Scientist: The target's only tryptophan catches my eye, because it lies inside the patch a small binder has to cover. The target is SarZ, an HTH-type transcriptional regulator from Eubacteriales, and the binder is an 87-residue minibinder.
Target sequence: MEIVEFKNTTWDILRSISENMDKLFRPVGEHYGLTMMQVRILLEIGNRTRTVGSLGKSISVAGGNISAMCKKLEKEGFVMRSRDSADERIVNVTLSEKGKKTIKMIEKDLQRLYAESLAQVDQEDLRNMIIGLEKFNQMVQKMLSTRS
Starting binder: MELIKKLKEEVKELKELAGGSYKDIIEEIEKAVEKVEKKPDEDTLMKIIFLAASLLQLAIGMSPEYIAKLQSIIQTALEIIEELEAQ

Predicted structure:
Amino acid sequence: MEIVEFKNTTWDILRSISENMDKLFRPVGEHYGLTMMQVRILLEIGNRTRTVGSLGKSISVAGGNISAMCKKLEKEGFVMRSRDSADERIVNVTLSEKGKKTIKMIEKDLQRLYAESLAQVDQEDLRNMIIGLEKFNQMVQKMLSTRS
Amino acid sequence: MELIKKLKEEVKELKELAGGSYKDIIEEIEKAVEKVEKKPDEDTLMKIIFLAASLLQLAIGMSPEYIAKLQSIIQTALEIIEELEAQ
């Protein structure tokens, strides 16, 4: 297999996986009136206090965009925002009680979805999928360290 | 109004760049843009921003032009919100 063909094939597979996972998981959040990005933000907060800046970095979203997103989530009752006492430029974010409850329900629905979908998959196939993904990621990590 | 026209054109270009991928979420964005055309409001524009940001998280394997269009859509929607807040 030529290196260019391998790159193109793996890229097409990753794109197809991403699209299929969207079709599978997006309805879970939509059941609660949330987009996938909204669900992602709530999950990234979890039971912690996060800063708007740290969320932006974790989700790879520019600071202005993440700030507007958190403000909207607060208006909808999913999060609580407060300015940091030591530096008013820093905004702290936590889940509200509604946010915590919603995430628990989403996690429960995801567990049900996984259990139903994976019940018929052979354990050796699951192992091989993980090995393949680990090897691919290790190759990419070596490429990154060679460039540094 | 010029920004709203730009937003509508950007979403049309996004749909072409997607090549049929993510059809349901792109159609939801299109519907939200039509609503903004009739009556601009921050809640609908924020919905567009959340949907476009969701597509960015799903953009592995998509062209650089597709990714740039999503970023432009988010920026345009934010600019419209800023105009609404300035009124």
That tryptophan is Trp11. What surrounds it?

Colleague: Arg15, Ser18, Glu19, Asp22 and Arg26 of the target give a polar, charged stretch. Further along, Met37, Ala68 and Met69 form a greasy patch, with Lys71, Lys72 and Lys75 at its rim. In the starting binder, Ile60 rests on Trp11, Tyr22 meets the polar stretch, and helix 3 covers the methionines. Every structure and every binding outcome we discuss comes from a structure prediction model; none is a laboratory measurement.

Scientist: Start with helix 3. Lys47 to Glu meets Thr35, and Ala53 to Pro meets Met37. I need a binder at least as good as the baseline. Does this pair clear that bar?

Colleague: No, it is predicted to fall far short. The model finds no placement it trusts, so there are no new contacts to read. Proline tends to disrupt a helix, which may be part of the trouble, but the two edits aren't separated.

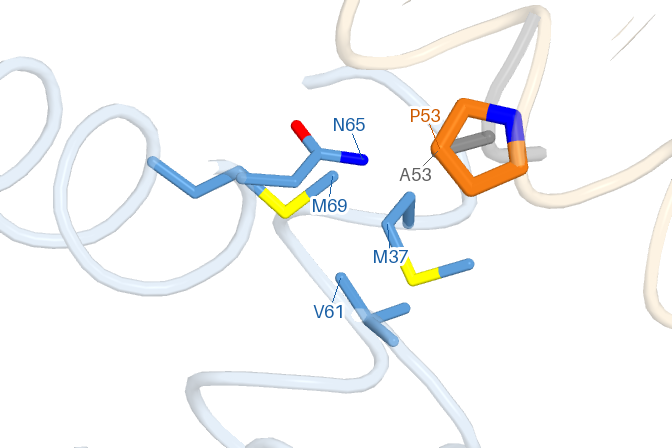
Ala53 to Pro in close-up, with target residues Met37, Val61, Asn65 and Met69; the old side chain is gray, the new one orange and the target blue. Each close-up shows one of several predicted models, with close polar atoms joined by dashes; only those that persist from model to model count as bonds in the text.

Scientist: Next, three edits together: Asp24 to Leu, Met46 to Leu and Ala53 to Asn. Asp24, in helix 2, pairs with Arg26 of the target; Met46 covers Ala68, Met69 and Lys72; Ala53 still touches Met37. Could you give me your verdict: a help, a hindrance, or neither?

Colleague: A hindrance, by the prediction. Again the pose can't be trusted. Leucine at 24 can't form a salt bridge with Arg26, which may cost something, but the trial can't say which edit does the harm.

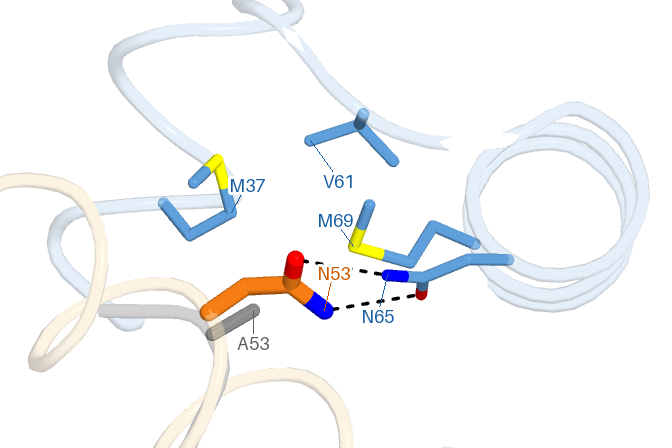
Ala53 to Asn in close-up, with target residues Met37, Val61, Asn65 and Met69.

Scientist: Then take Ala53 to Asn alone, where the alanine touches only Met37. Does it reduce the binder's affinity for the target?

Colleague: No, the predicted affinity rises. Asn53 touches Met37 and Met69 and hydrogen-bonds to the target's Asn65. Nearby, Ile49 now reaches Met69 and Ile74 reaches Asn65. A polar side chain that can pair with Asn65 is the likely gain. Asn53 joins the baseline, and the previous trial's loss probably lies with its other edits.

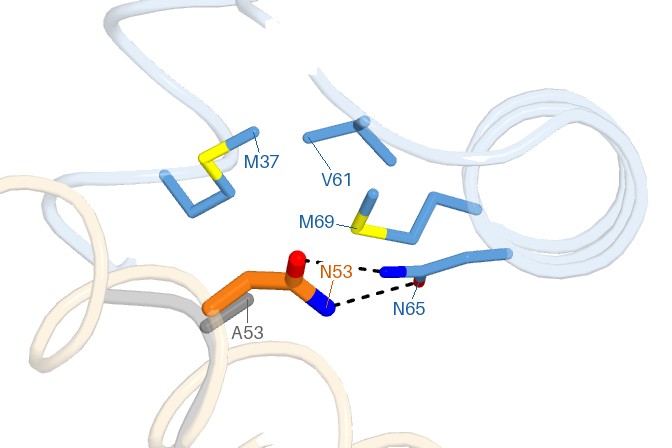
Ala53 to Asn in close-up, with Met37, Val61, Asn65 and Met69 of the target.

Scientist: Now the loop before helix 2. The binder's Tyr22 packs against Ser18, Glu19 and Asp22, and its side chain hydrogen-bonds to Ser18 and to the backbone of Glu19. Asp24 holds its salt bridge with Arg26. If I introduce Tyr22 to Trp with Asp24 to Asn, does binding go down?

Colleague: Yes, it is predicted to drop. Trp22 keeps the packing, and its backbone still hydrogen-bonds to Glu19, but the side chain's hydrogen bonds vanish. Asn24 hardly meets Arg26. Asparagine carries no charge, so losing the salt bridge is a plausible cost, though the edits came together. The baseline stays.

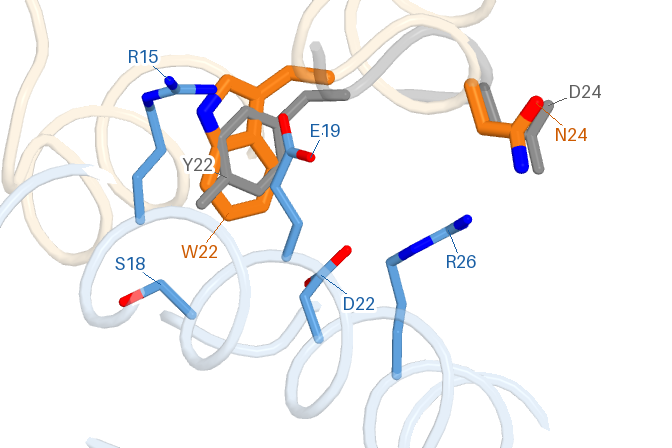
Tyr22 to Trp and Asp24 to Asn in close-up, with target residues Arg15, Ser18, Glu19, Asp22 and Arg26.

Scientist: Quick sanity check on three edits at once: Tyr22 to Arg, Ile25 to Leu and Ser54 to Asp. Tyr22 has the contacts we just covered, Ile25 in helix 2 only grazes Arg26, and Ser54 in helix 3 hydrogen-bonds to the backbone of Met37. Gain, loss, or wash?

Colleague: A predicted gain. Arg22 forms a salt bridge with Asp22, despite sitting near the like-charged Arg26. Leu25 packs on Arg26. Asp54 keeps the hydrogen bond to Met37's backbone, forms a salt bridge with Arg26 and touches Met36. Asp24 loses its own link to Arg26. Opposite charges facing each other probably help, but credit belongs to the trio. All three enter the baseline.

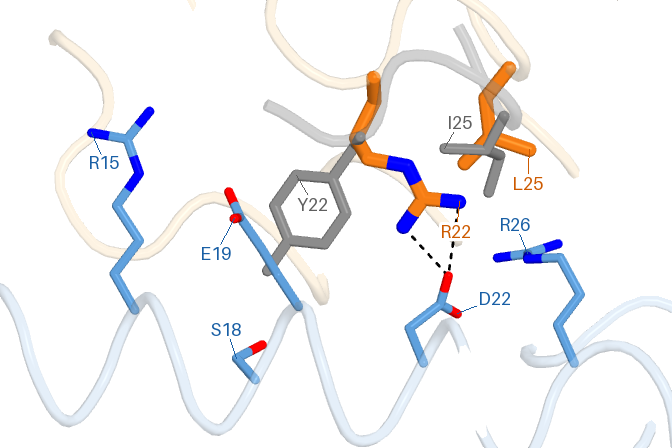
Tyr22 to Arg and Ile25 to Leu in close-up, with target residues Arg15, Ser18, Glu19, Asp22 and Arg26.

Scientist: Leu25 to Val, then, with Met62 to Trp. Leu25 packs on Arg26, and Met62, in the loop after helix 3, only skims Arg15. Does the pair at least match the baseline?

Colleague: No, the model puts it far below. Val25 still packs on Arg26, and Trp62 covers Arg15 and Glu19. Yet Arg22 gives up its salt bridge with Asp22 for a hydrogen bond to Ser18, and Ile60 leaves Trp11. The bulky tryptophan may push its neighbours aside. The edits are not isolated.

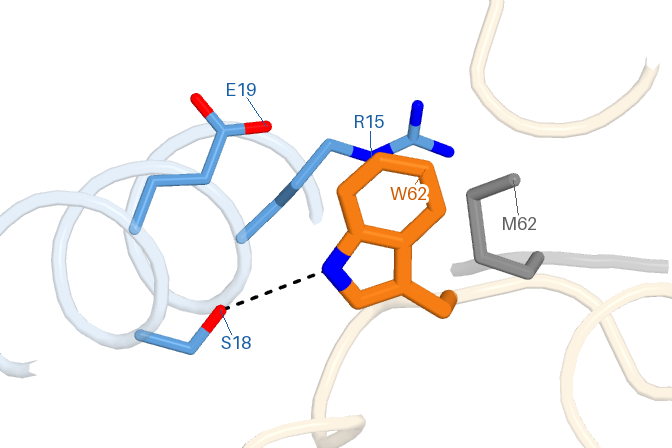
Met62 to Trp in close-up, with target residues Arg15, Ser18 and Glu19.

Scientist: What is your verdict on Leu25 to Ile with Met46 to Leu? The first rests on Arg26, the second on Ala68, Met69 and Lys72. Help, hindrance, or neither?

Colleague: A large hindrance, as predicted. Ile25 still packs on Arg26. Leu46 keeps Ala68 and Lys72 but loses Met69, perhaps because leucine is shorter than methionine. That one lost contact hardly explains so big a fall.

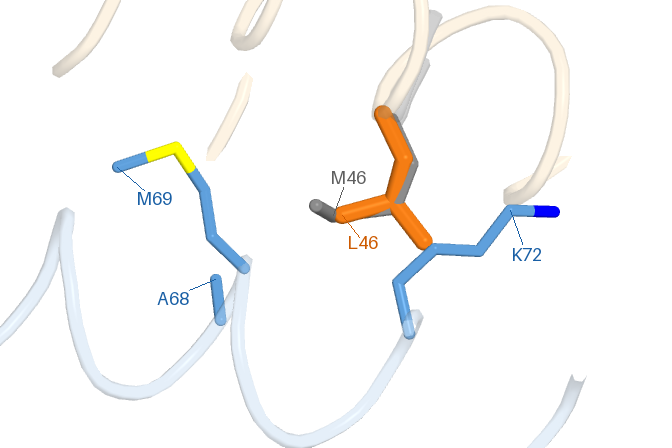
Met46 to Leu in close-up, with target residues Ala68, Met69 and Lys72.

Scientist: A single edit now: Arg22 to Lys. The arginine pairs with Asp22 and sits near Arg26. Does the swap reduce affinity for the target?

Colleague: Yes, the predicted affinity falls. Lys22 forms a salt bridge with Glu19 instead of Asp22. The positive charge survives, so charge alone doesn't seem to be enough here; arginine's larger head group may suit the spot better.

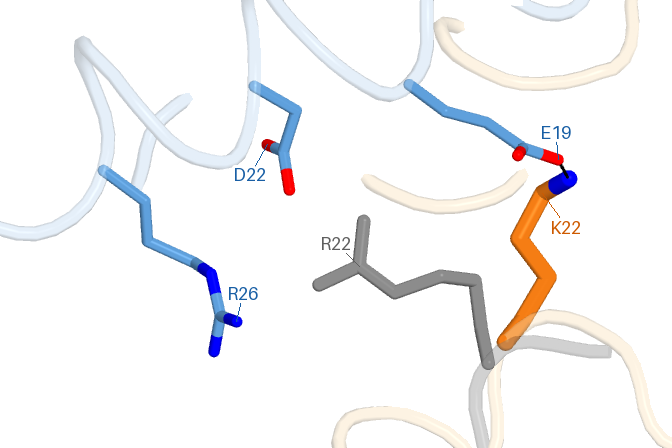
Arg22 to Lys in close-up, with target residues Glu19, Asp22 and Arg26.

Scientist: Suppose I introduce Arg22 to Val, Leu58 to Val and Gly61 to Met together. Leu58, at the end of helix 3, packs on the target's Asp22, and Gly61 in the next loop lightly brushes Trp11 and Arg15. Does binding go down?

Colleague: Yes, a steep drop is predicted. Val22 has no charge to offer and scarcely meets Glu19. Val58 still packs on Asp22. Met61 covers Trp11, but Ile60 loses both Trp11 and Arg15. The lost salt bridge is a likely contributor, not a proven sole cause.

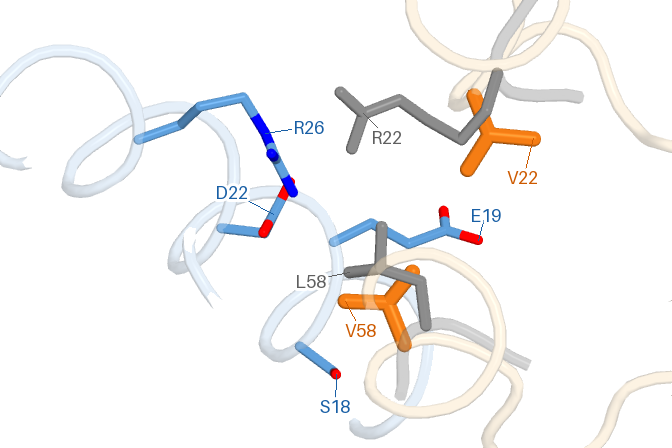
Arg22 to Val and Leu58 to Val in close-up, with target residues Ser18, Glu19, Asp22 and Arg26.

Scientist: Quick check on the greasy patch: Met46 to Phe plus Phe50 to Val. Met46 covers Ala68, Met69 and Lys72; Phe50, in mid helix 3, covers Thr35, Met37, Gln38, Met69 and Lys72. Gain, loss, or wash?

Colleague: Loss, and a large one in the model. Phe46 touches Ala68, Lys71 and Lys72 but not Met69. Val50 keeps Thr35, Gln38 and Met69 but gives up Met37 and Lys72. Asp43 also loses its salt bridge with Lys75. Valine is smaller than phenylalanine and probably covers too little, though Phe46 shares the trial.

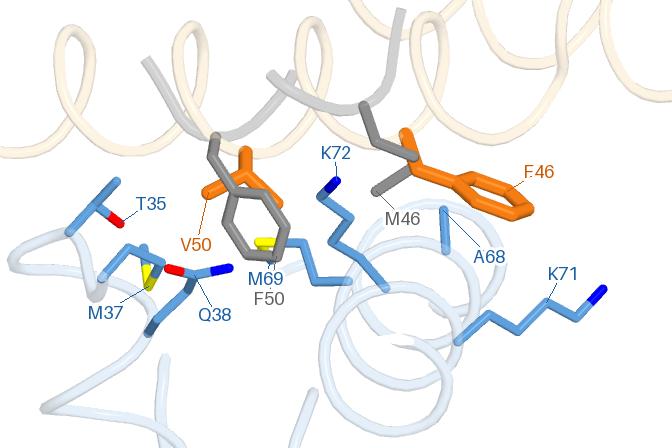
Met46 to Phe and Phe50 to Val in close-up, with target residues Thr35, Met37, Gln38, Ala68, Met69, Lys71 and Lys72.

Scientist: Back to 53, alone: Asn53 to Ile. The asparagine touches Met37 and Met69 and hydrogen-bonds to Asn65. Is the result at least as good as the baseline?

Colleague: No, it is predicted to be far worse, with no dependable pose. Isoleucine's side chain can't hydrogen-bond to Asn65, which is a reasonable suspect, but there are no trusted contacts to confirm it.

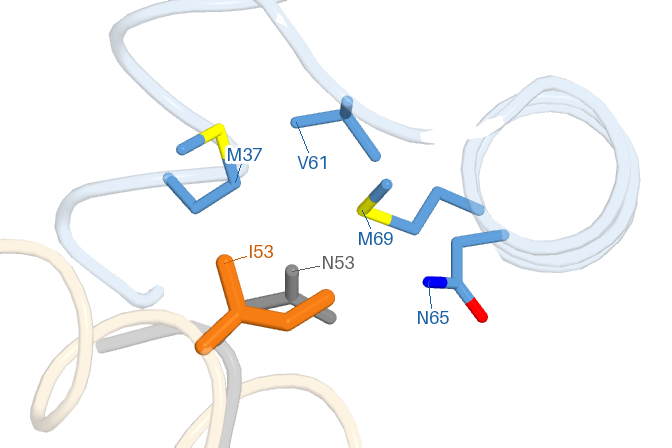
Asn53 to Ile in close-up, with target residues Met37, Val61, Asn65 and Met69.

Scientist: Your verdict on Phe50 to Thr with Glu85 to Ala? Phe50 has its five contacts, and Glu85, in helix 4, forms a salt bridge with Lys71 of the target.

Colleague: A serious hindrance, according to the prediction. Thr50 touches only Lys72, and Ala85 touches nothing steadily. Asp43 loses Lys72, and Asp54 loses Met36. Threonine is small and partly polar, a poor substitute for an aromatic ring on this patch; losing Glu85's charge may add to the damage.

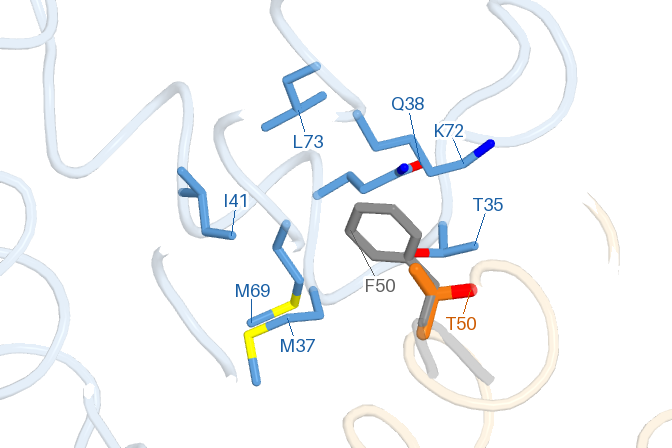
Phe50 to Thr in close-up, with target residues Thr35, Met37, Gln38, Ile41, Met69, Lys72 and Leu73.

Scientist: Does the trio Arg22 to Tyr, Phe50 to Val and Met62 to Ile reduce affinity? Arg22 pairs with Asp22, Phe50 spans the patch, and Met62 just grazes Arg15.

Colleague: Yes, the model expects a large reduction. Tyr22 hydrogen-bonds to Ser18, packs on Glu19 and uses its backbone to hydrogen-bond to Glu19, but the salt bridge is gone. Val50 loses Met37 and Met69. Ile62 packs on Arg15, while Ile60 leaves it. Reduced coverage by the smaller Val50 is again a fair inference, with credit unresolved.

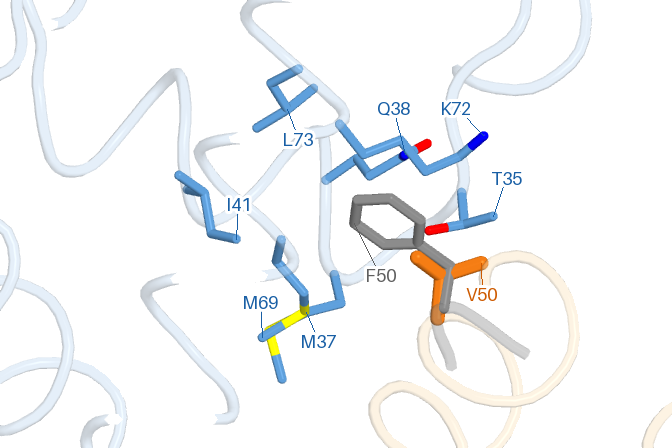
Phe50 to Val in close-up, with target residues Thr35, Met37, Gln38, Ile41, Met69, Lys72 and Leu73.

Scientist: If Asp43 to Gln and Met46 to Gln go in together, does binding drop? Asp43, early in helix 3, pairs with Lys72 and Lys75, and Met46 covers Ala68, Met69 and Lys72.

Colleague: Yes, sharply, in the prediction. Gln43 barely reaches Lys72, and Gln46 touches only Lys72. Glutamine is neutral, so it can't replace Asp43's salt bridges, and it is more polar than the methionine it replaces at 46. Either could matter.

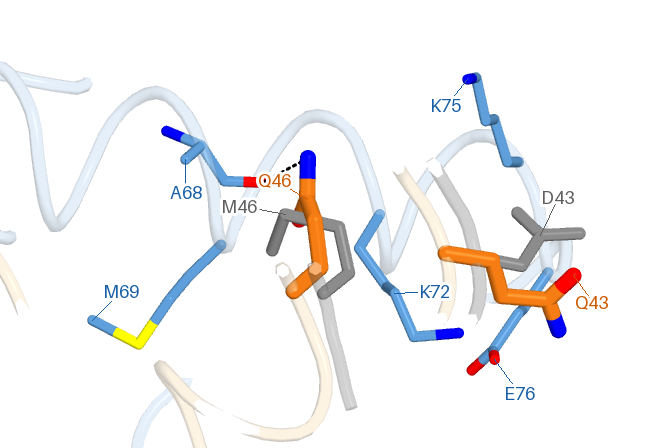
Asp43 to Gln and Met46 to Gln in close-up, with target residues Ala68, Met69, Lys72, Lys75 and Glu76.

Scientist: Ile49 to Val and Met62 to Arg: gain, loss, or wash? Ile49 in helix 3 makes slight contact with Asn65 and Met69, and Met62 makes slight contact with Arg15.

Colleague: A predicted gain. Val49's contacts stay slight, and Arg62 sits near the like-charged Arg15, which shouldn't help by itself. Leu58 now packs on Ser18 as well. The contacts don't really explain the improvement. Both edits enter the baseline.

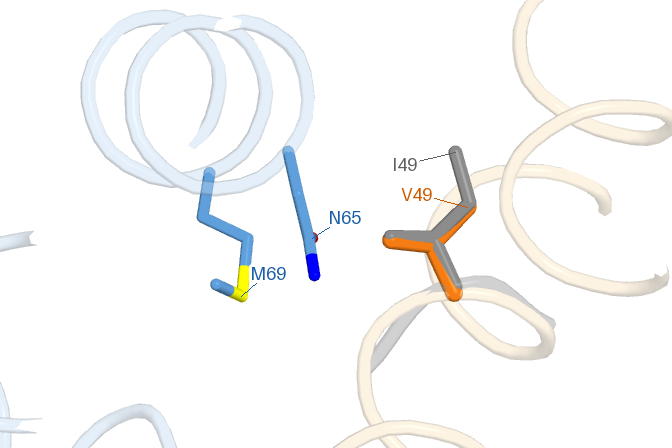
Ile49 to Val in close-up, with target residues Asn65 and Met69.

Scientist: Can Leu25 to Ser, Met46 to Arg and Asn53 to Leu together match that? They replace the packing on Arg26, the cover over Ala68, Met69 and Lys72, and the hydrogen bond to Asn65.

Colleague: No, the trio is predicted to fall far short, and its pose is unreliable. Arg46 would bring positive charge towards a lysine-rich rim, a likely problem, but nothing separates it from the other two.

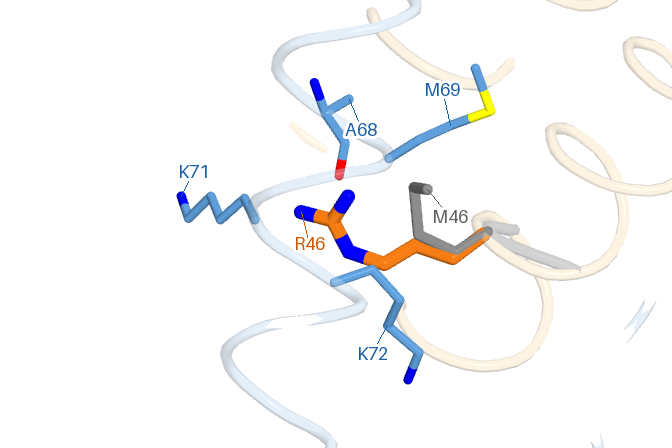
Met46 to Arg laid onto the earlier design's pose, with target residues Ala68, Met69, Lys71 and Lys72.

Scientist: Your verdict on Leu25 to Asp, Leu51 to Asp and Gly61 to Met? Leu25 packs on Arg26, Leu51 in helix 3 only brushes it, and Gly61 brushes Trp11 and Arg15.

Colleague: A large hindrance, as modelled. Asp25 hardly touches Arg26 despite its opposite charge, and Asp51 barely meets Thr35. Met61 packs on Trp11, and its backbone hydrogen-bonds to Arg15. Meanwhile Phe50 loses Thr35 and Leu58 loses Ser18. Swapping two greasy side chains for charged ones is the likelier harm, but that remains a guess.

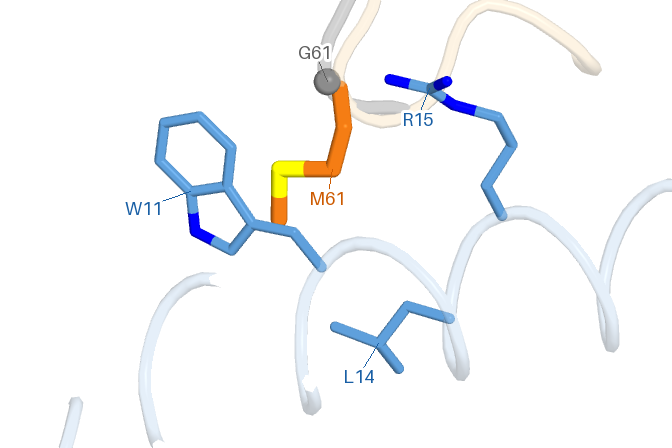
Gly61 to Met in close-up, with target residues Trp11, Leu14 and Arg15.

Scientist: Does Gly20 to Glu with Gln75 to Asn reduce affinity? One is in the loop before helix 2, the other in helix 4, and neither has a steady target contact.

Colleague: No, predicted affinity stays about the same. Neither new side chain makes steady contact. Ser21 gains a hydrogen bond to Glu19 while Leu58 loses Ser18. With both edits off the interface, little change is unsurprising. The baseline stays.

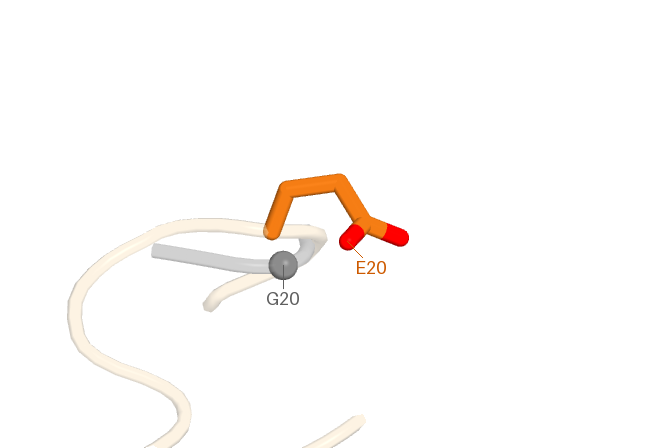
Gly20 to Glu in close-up, with no target residue close enough to be drawn.

Scientist: And Gly20 to Glu alone, from the same contact-free position: does binding go down?

Colleague: No, it is predicted to hold steady. Glu20 still finds no steady partner on the target, which fits the flat result. The baseline is unchanged.

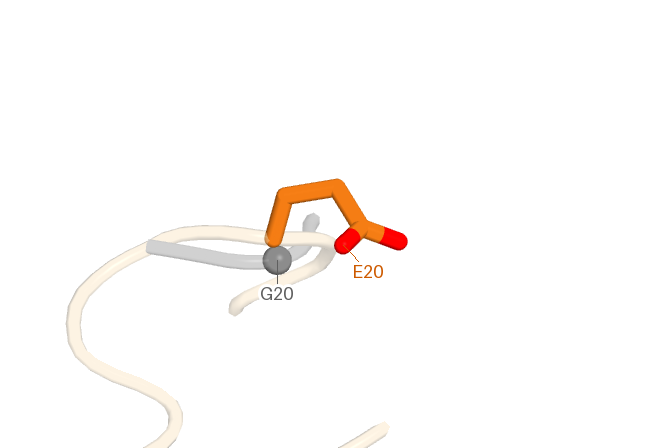
Gly20 to Glu as a single edit in close-up, with no target residue close enough to be drawn.

Scientist: So which design finishes as the overall best?

Colleague: The one carrying Tyr22 to Arg, Ile25 to Leu, Ile49 to Val, Ala53 to Asn, Ser54 to Asp and Met62 to Arg. It is predicted to be far better than the start.
Final binder: MELIKKLKEEVKELKELAGGSRKDLIEEIEKAVEKVEKKPDEDTLMKIVFLANDLLQLAIGRSPEYIAKLQSIIQTALEIIEELEAQ

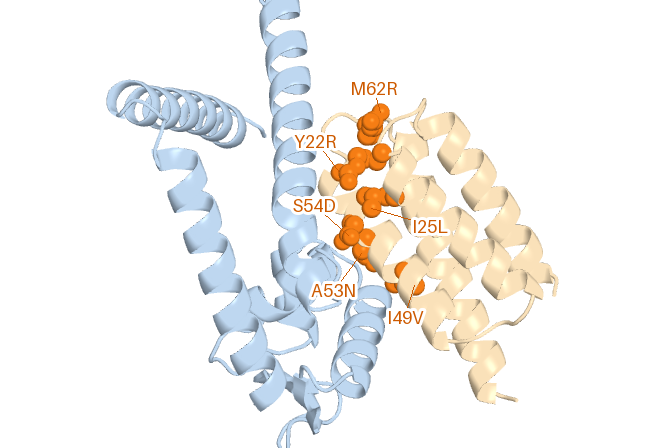
The whole final complex, with the target pale blue, the binder pale orange and the side chains that differ from the start as orange spheres.

Scientist: What does this target want from a binder?

Colleague: The predictions favor a greasy centre on helix 3. Keep Phe50 broad and aromatic over Thr35, Met37, Gln38, Met69 and Lys72; valine and threonine both appear only in losing sets. Keep Met46 over Ala68 and Met69; leucine, phenylalanine, glutamine and arginine all sit in losing sets too, though never alone. At 53, the evidence is cleaner: asparagine beats alanine and isoleucine in single edits, consistent with its hydrogen bond to Asn65.

Around that centre, match charges. Arg22 faces Glu19 and Asp22, and beats lysine directly. Asp54 faces Arg26, Asp43 faces Lys72 and Lys75, and Glu85 faces Lys71; those three are supported by contacts and by grouped edits only. Leu25 packs on Arg26, and none of the sets that replace it wins. Ile60 covers Trp11, Leu14 and Arg15, so be wary of bulk beside it: Trp62 and Met61 both appear in sets that lose badly. Arg62 belongs to a winning pair, for reasons the contacts leave open.

Avoid proline within helix 3, small or polar replacements on the methionine patch, and positive charge near the lysines. Position 20 looks free to vary, but glutamate there earns nothing.